Substitutions in a nanobody modelled against DinB

The target was DinB, a damage-inducible protein from the Bacillaceae, and the sequence used may represent one domain of it.

Target sequence: MKKSTHYKDYFLAHRLVTNELVEKIGNNHYNYKPTDTSMSAKELVVHMLTSFYQFVSAAAKRTPTPLHDENADINLTELAKLYTEESVKIIESLAEEDLDEIIDLTAVLGLKLPAEKIINLAIDHEINHKGNLFVYVRGMGHTDLPMFIRK

The binder was a nanobody of 124 residues, and both chains are numbered sequentially here, without an antibody numbering scheme.

Starting nanobody: QVQLVESGGGLVQAGDSLTLSCAASGRSISDYIVGWFRQHPGKEREFVASINSSFGSTYYADSVKGRFTISRDDVKNMVYLQMNSLKPEDTAVYYCAASTLMTDLTNPENVKYWGQGTQVTVSS

The predicted pose of the binder on its target:
Amino acid sequence: MKKSTHYKDYFLAHRLVTNELVEKIGNNHYNYKPTDTSMSAKELVVHMLTSFYQFVSAAAKRTPTPLHDENADINLTELAKLYTEESVKIIESLAEEDLDEIIDLTAVLGLKLPAEKIINLAIDHEINHKGNLFVYVRGMGHTDLPMFIRK
Amino acid sequence: QVQLVESGGGLVQAGDSLTLSCAASGRSISDYIVGWFRQHPGKEREFVASINSSFGSTYYADSVKGRFTISRDDVKNMVYLQMNSLKPEDTAVYYCAASTLMTDLTNPENVKYWGQGTQVTVSS
Repeated sequence: MKKSTHYKDYFLAHRLVTNELVEKIGNNHYNYKPTDTSMSAKELVVHMLTSFYQFVSAAAKRTPTPLHDENADINLTELAKLYTEESVKIIESLAEEDLDEIIDLTAVLGLKLPAEKIINLAIDHEINHKGNLFVYVRGMGHTDLPMFIRK
Repeated sequence: QVQLVESGGGLVQAGDSLTLSCAASGRSISDYIVGWFRQHPGKEREFVASINSSFGSTYYADSVKGRFTISRDDVKNMVYLQMNSLKPEDTAVYYCAASTLMTDLTNPENVKYWGQGTQVTVSS
């Protein structure tokens, strides 16, 4: 199995759960915050989607062109579909030799990293925030929640 | 959607220290890269410093390394620039700037959100 297929499957195992949680966020809860200093549910979801796309774009040596207008009305379920599809395309585009290339992220992360490590960082970041998103959705009153990973 | 408001500018003498503050509102800055630019009279805005809030990474222009320190306070949603050993060449309008997590903030064209600026004047 190609490494790019492995990383795609690993990403989707988590993102499909994220997207299921996003579907549970009704429009009336887009501004929900568990604490006064927390991101809103909308902000957290948008951050998860856009940051992953930016990570994988960096790993692929692409400029992450925004996929949506931040000022437009946003349907989070539709946004999640869009960013998931475009992020998968980027992961699938990576050949084995691309994953070994060192990407200079000094001005961004203070590091120079192999593209593969940037992909792992992106998935770690998704998993971490998905854990937070479970708490948000539970705080909105949902108790029938999915398992943390899709097989 | 992020609003940025700078404060702390003023008139100081060479060798003095000054702390600039940037208050963010509308969103938490915890997952953004935030930084400072400055604009000398008649010149374009130039990069000063950045901090990647998710990873704590900092980056500085060569002209300010060792003298300036960028920091953040997540509870207050604030970013700071501690400026030590100030020189007349540091005289400028200082702007708080922000963009998305993986953005190279050293290029002003990549900045999504600008503050209104605060004047720092360093007399000889």

The site on DinB combined helices and loops. It offered histidines (His47, His125, His129), a largely hydrophobic surface around Phe55, Leu121 and residues 105 to 111, and the acidic Glu43 and Glu70. All structures were computed, and every change in binding reflects how a prediction model rated the interface, with nothing measured. Each mutant was built on the best design so far, the baseline, and compared with it.

Tyr59Leu, in CDR2, greatly reduced predicted binding. The tyrosine had rested against the target's Thr106 and Ala107, and with leucine the model could not place the nanobody with confidence. A shorter, branched side chain may have been a poor replacement for the broad ring.

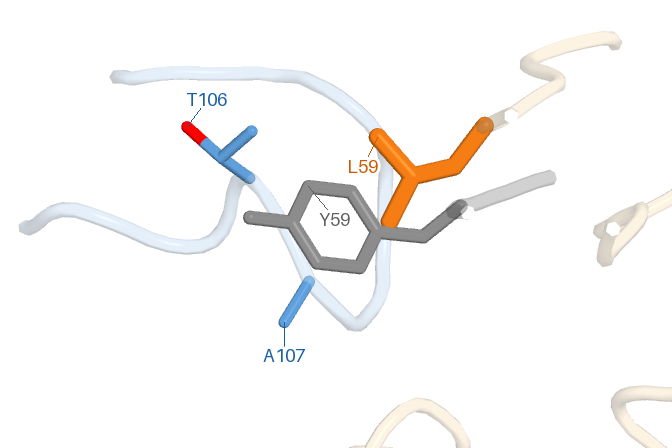
Tyr59Leu is shown beside the target's Thr106 and Ala107, with the old side chain gray, the new one orange and target residues blue. Only one of the repeated predictions is pictured each time, with dashes for its possible hydrogen bonds; a bond that most other predictions lack is treated as absent in the text.

Asp31Thr, in CDR1, was expected to give a much stronger binder. Aspartate had touched only the target's His47, whereas threonine lay against both His47 and Met39. An uncharged side chain with a methyl group plausibly suited the methionine better. Elsewhere, the nanobody's Gln1 gained a hydrogen bond to Asn71 and its Ser57 one to the Val108 backbone, although its Met102 left Leu105. This mutant became the baseline.

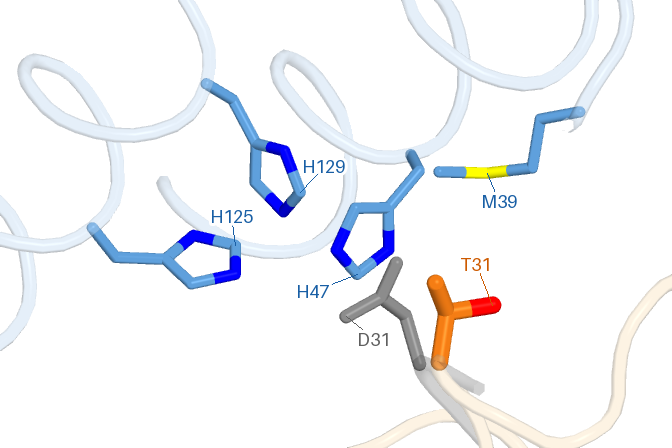
Asp31Thr is shown with the target's Met39, His47, His125 and His129.

Leu101Asp + Tyr113Gly, both in CDR3, was strongly disfavored by the calculation. Leucine had lightly brushed the target's His47, Gln54, Phe55 and Val108. In the mutant the nanobody shifted, and aspartate instead hydrogen-bonded to Thr63 and lay against Pro64. Glycine also gave up the bond from Tyr113 to the target's Glu70. A charge may have been unwelcome on that partly hydrophobic surface, but either substitution could have contributed.

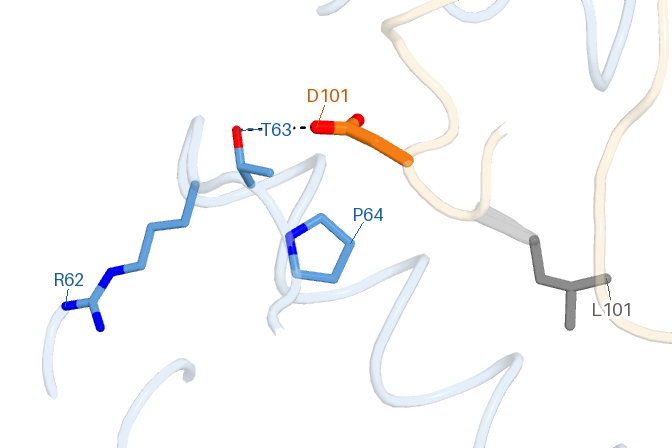
Leu101Asp is shown near the target's Arg62, Thr63 and Pro64, with the old binder laid onto the new pose.

Tyr59Asp was far inferior by the score. As with leucine, no reliable binding arrangement emerged. Since both a hydrophobic and a charged replacement had fared badly, the likely common cause was losing the ring that covered the target's Thr106 and Ala107.

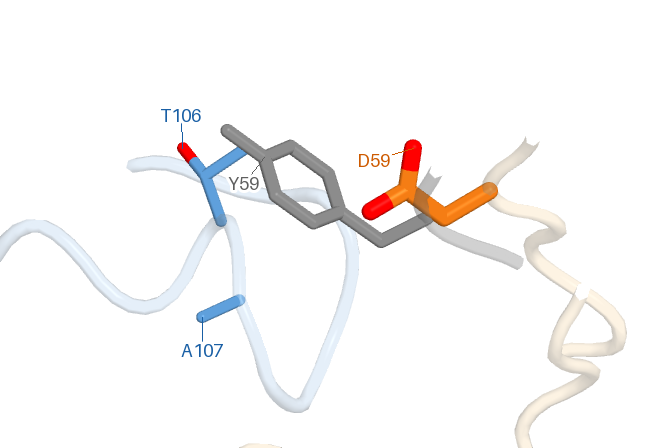
Tyr59Asp is shown with the target's Thr106 and Ala107.

With Ser54Glu + Leu101Phe, predicted binding improved. Ser54, in CDR2, had made no lasting contact, but glutamate reached far enough to hydrogen-bond to the target's His47, His125 and His129. A carboxylate is a natural acceptor for histidine NH groups. Phenylalanine, meanwhile, replaced the glancing contacts of leucine with real packing against the target's His47, Ser51 and Phe55, and the nanobody's Met102 regained Leu105. Neither substitution was tried alone, and the pair entered the baseline together.

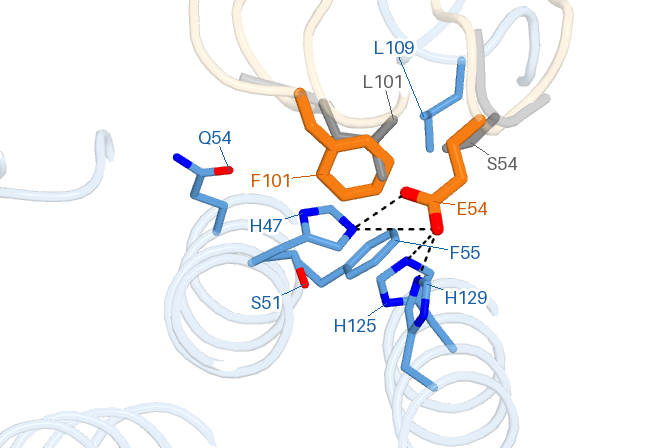
Leu101Phe and Ser54Glu are shown with the target's His47, Ser51, Gln54, Phe55, His125 and His129.

Glu54Gln + Met102Tyr + Tyr113Ser was expected to be a much weaker binder. The new glutamine, similar in shape to glutamate but uncharged, only grazed the target's histidines. Met102 had nestled among the target's Gln54, Phe55, Leu105, Val108 and Leu109, while the more rigid tyrosine met just Gln54 and Pro64. Serine lost the hydrogen bond to Glu70, and the nanobody's Arg27 moved its salt bridge from Glu70 to Glu43. With so much disturbed, no single cause could be identified.

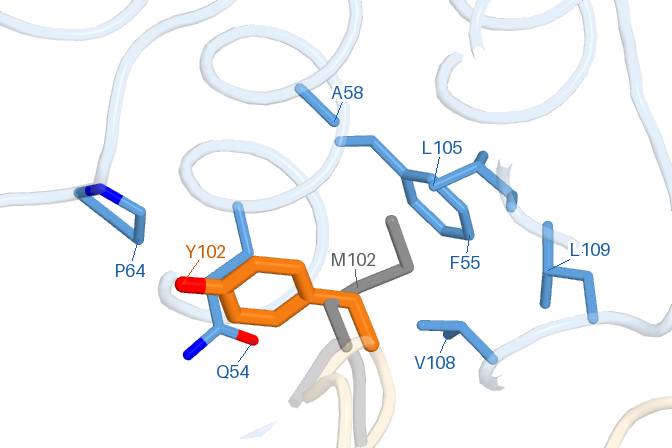
Met102Tyr is shown with the target's Gln54, Phe55, Pro64, Leu105, Val108 and Leu109.

Ile33Gln, in CDR1, left predicted binding essentially unchanged. Isoleucine had sat at the fringe of the target's Ala107 and Val108, and the glutamine amide made a hydrogen bond to the Val108 backbone. The nanobody's Phe55 also picked up Leu111, and its Asp104 picked up Val108. These added contacts brought no clear gain, so the baseline stayed.

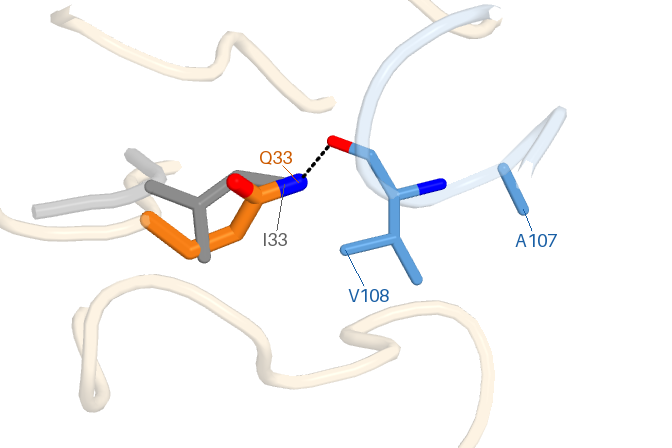
Ile33Gln is shown beside the target's Ala107 and Val108.

The calculation heavily disfavored Thr31Asp + Glu54Ala + Phe101Met. Aspartate kept only faint contact with the target's Met39 and His47, and alanine could not hydrogen-bond to the histidines. Methionine lay against His125 instead of the surface that phenylalanine had covered, and the Phe55 residues of the two proteins parted. The result agreed with the earlier gains at these positions without ranking them.

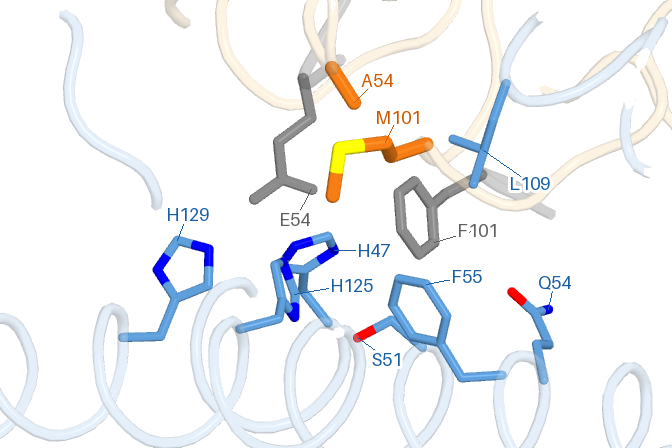
Phe101Met and Glu54Ala are shown with the target's His47, Ser51, Phe55, His125 and His129.

Thr103Ala, in CDR3, scored about level with the baseline and was not kept. Both side chains made only marginal contact with the target's Val108, suggesting that little depended on this position. The nanobody's Thr100 lost its hydrogen bond to the target's Gln54, and its Arg27 stopped packing against Glu43, at no evident cost.

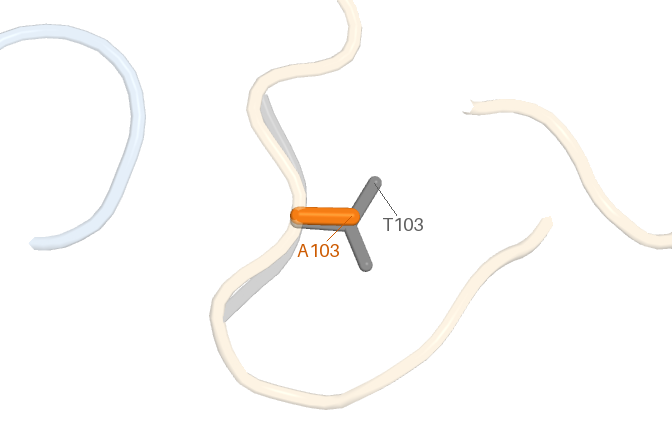
Thr103Ala is shown with no target residue close enough to be drawn.

For Phe101Arg + Tyr113Ser, predicted binding fell sharply. Arginine hydrogen-bonded to the target's His47 but abandoned Ser51 and Phe55, so a polar contact had seemingly been a poor trade for aromatic packing. However, serine again lost the bond to Glu70, and the nanobody's Arg27 lost its salt bridge there, either of which may have mattered too.

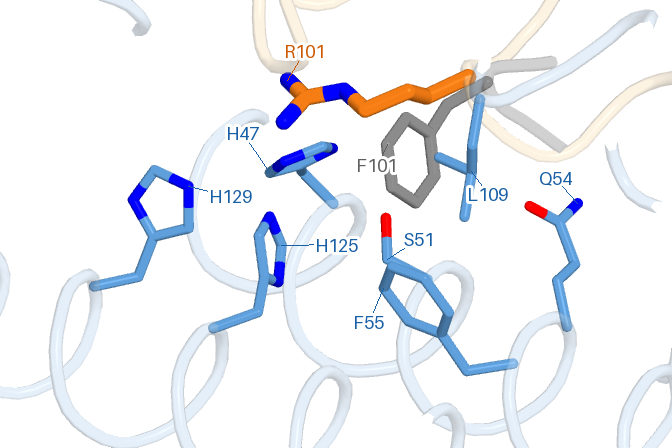
Phe101Arg is shown with the target's His47, Ser51 and Phe55 among the surrounding residues.

Arg27Leu + Phe55Asn + Phe101Trp was far inferior to the baseline by the score. Leucine, in CDR1, lost the arginine's contacts with the target's Glu43 and Glu70. Asparagine, in CDR2, hydrogen-bonded to the Leu109 backbone but gave up hydrophobic packing against the target's Phe55, Leu109 and Leu121. Tryptophan actually reached more of the target, adding Leu109, His125 and a bond to Ser51, although the nanobody's Glu54 lost its bond to His47. Whether tryptophan itself helped or hurt remained open.

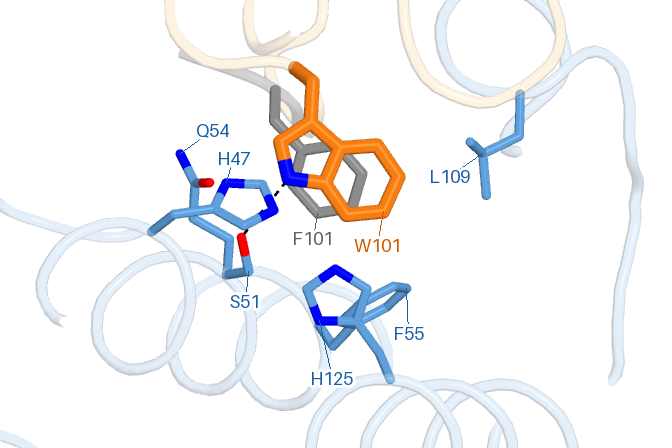
Phe101Trp is shown with the target's His47, Ser51, Phe55, Leu109 and His125.

Met102Leu made no appreciable difference to predicted binding, and methionine was retained. Leucine missed the target's Leu105 but preserved the packing against Gln54, Phe55, Val108 and Leu109. This pocket apparently accepted either medium-sized aliphatic side chain.

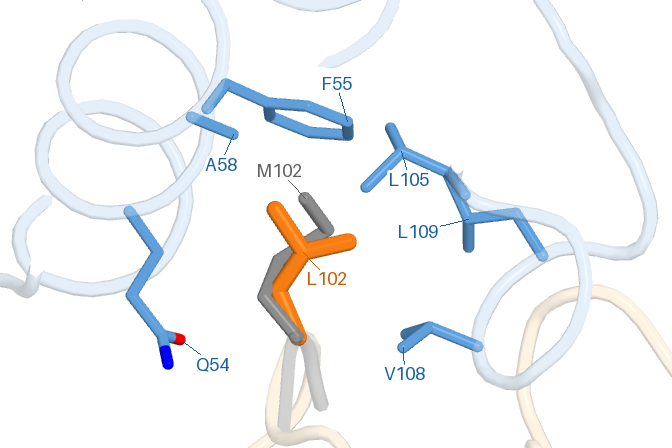
Met102Leu is shown with the target's Gln54, Phe55, Leu105, Val108 and Leu109.

Ile33Gln + Ser53Gly + Thr103Ala was favored by the calculation and became the baseline. Glutamine again bonded to the target's Val108 backbone, and alanine remained peripheral. Position 53, in CDR2, had no persistent target contact as serine or glycine. Since the other two substitutions had each been neutral alone, glycine may have let the loop settle better, or the three may have acted together. The contacts did not explain the gain.

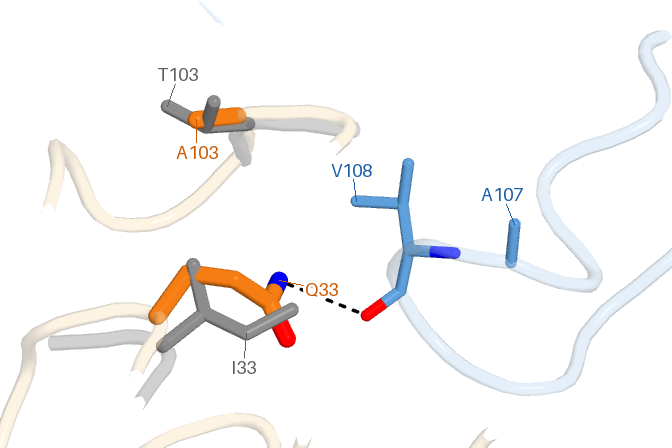
Ile33Gln and Thr103Ala are shown with the target's Ala107 and Val108.

Tyr32Ala, in CDR1, was neither favored nor disfavored, and was not adopted. The tyrosine had only skimmed the target's Glu70, so removing its ring probably sacrificed little. The accompanying loss of a hydrogen bond from the nanobody's Arg27 to Asn71 was also tolerated.

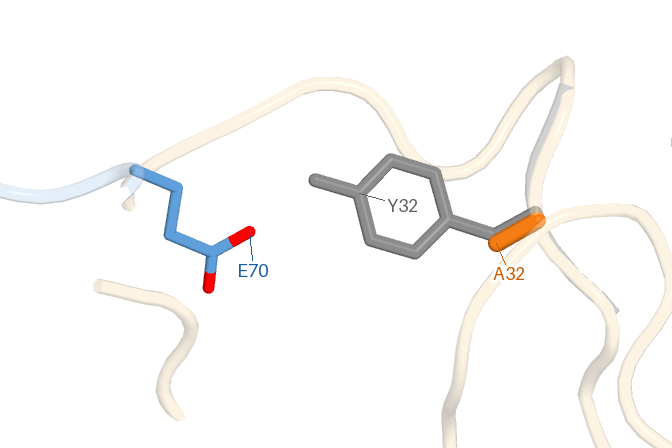
Tyr32Ala is shown beside the target's Glu70.

Gln33Met + Tyr59Phe + Tyr113Trp was expected to bind about as well as the baseline, which remained in place. Methionine exchanged the backbone hydrogen bond for packing against the target's Val108, and tryptophan kept only slight contact with Glu70. Phenylalanine covered the target's Thr106 and Ala107 as tyrosine had. Set beside the leucine and aspartate mutants, this suggested that position 59 needed its ring more than its hydroxyl.

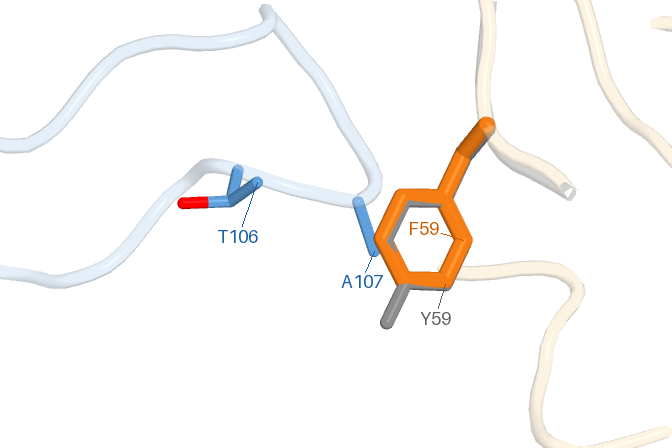
Tyr59Phe is shown with the target's Thr106 and Ala107.

Glu54Arg + Thr106His reduced predicted binding by a large margin. Arginine lost the hydrogen bonds to the target's histidines and merely grazed Met39, while the nanobody's position 106, in CDR3, stayed at the edge of Ala107. The contacts pointed to position 54, where a long, positive hydrogen-bond donor had replaced an acceptor, although that substitution was not isolated.

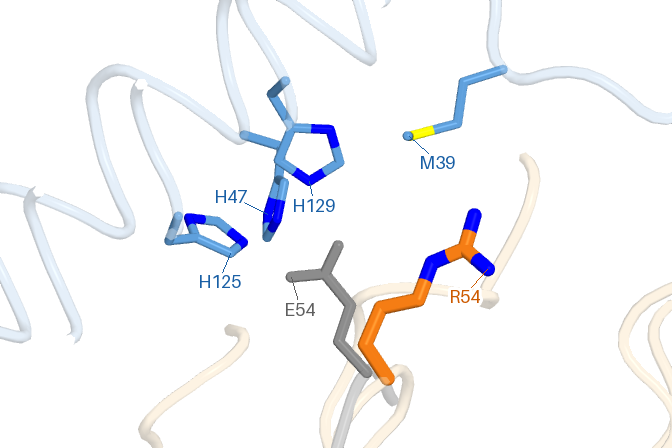
Glu54Arg is shown with the target's Met39, His47, His125 and His129.

The best design overall carried Asp31Thr + Ile33Gln + Ser53Gly + Ser54Glu + Leu101Phe + Thr103Ala. It was expected to be a much stronger binder than the starting nanobody, and its interface was modelled with confidence.

Final nanobody: QVQLVESGGGLVQAGDSLTLSCAASGRSISTYQVGWFRQHPGKEREFVASINGEFGSTYYADSVKGRFTISRDDVKNMVYLQMNSLKPEDTAVYYCAASTFMADLTNPENVKYWGQGTQVTVSS

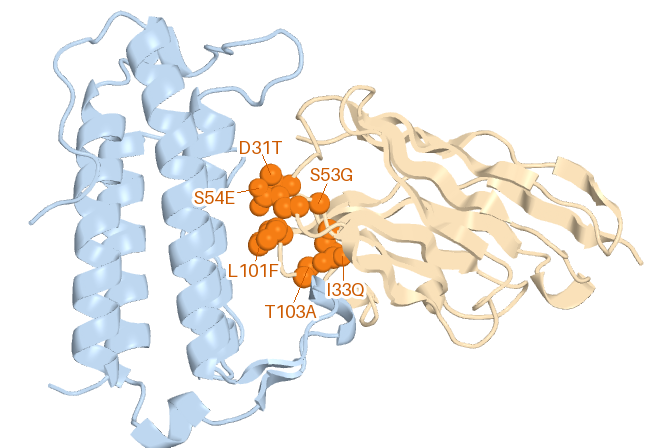
The whole final complex is shown with the target pale blue, the binder pale orange and the side chains that differ from the start as orange spheres.

Taken together, the predictions favored a binder with glutamate at position 54 facing the target's His47, His125 and His129, and threonine rather than aspartate at 31 beside Met39. They favored aromatic rings at 59, over the target's Thr106 and Ala107, and at 101, against His47, Ser51 and Phe55. Methionine or leucine at 102 suited the neighboring hydrophobic pocket. The binder's Phe55, along with Arg27 and Tyr113 near the target's Glu70, also looked worth keeping, though the evidence came only from combined substitutions. Positions 32, 33 and 103 were tolerant, and glycine at 53 helped only as far as its combination showed.

The clearest thing to avoid was replacing the ring at 59 with leucine or aspartate. Mutants that removed the carboxylate at 54, put a charge at 101, placed tyrosine at 102 or shrank 113 were also disfavored, always alongside other changes. In these predictions, an added hydrogen bond was no guarantee of improvement, particularly when hydrophobic packing was lost with it.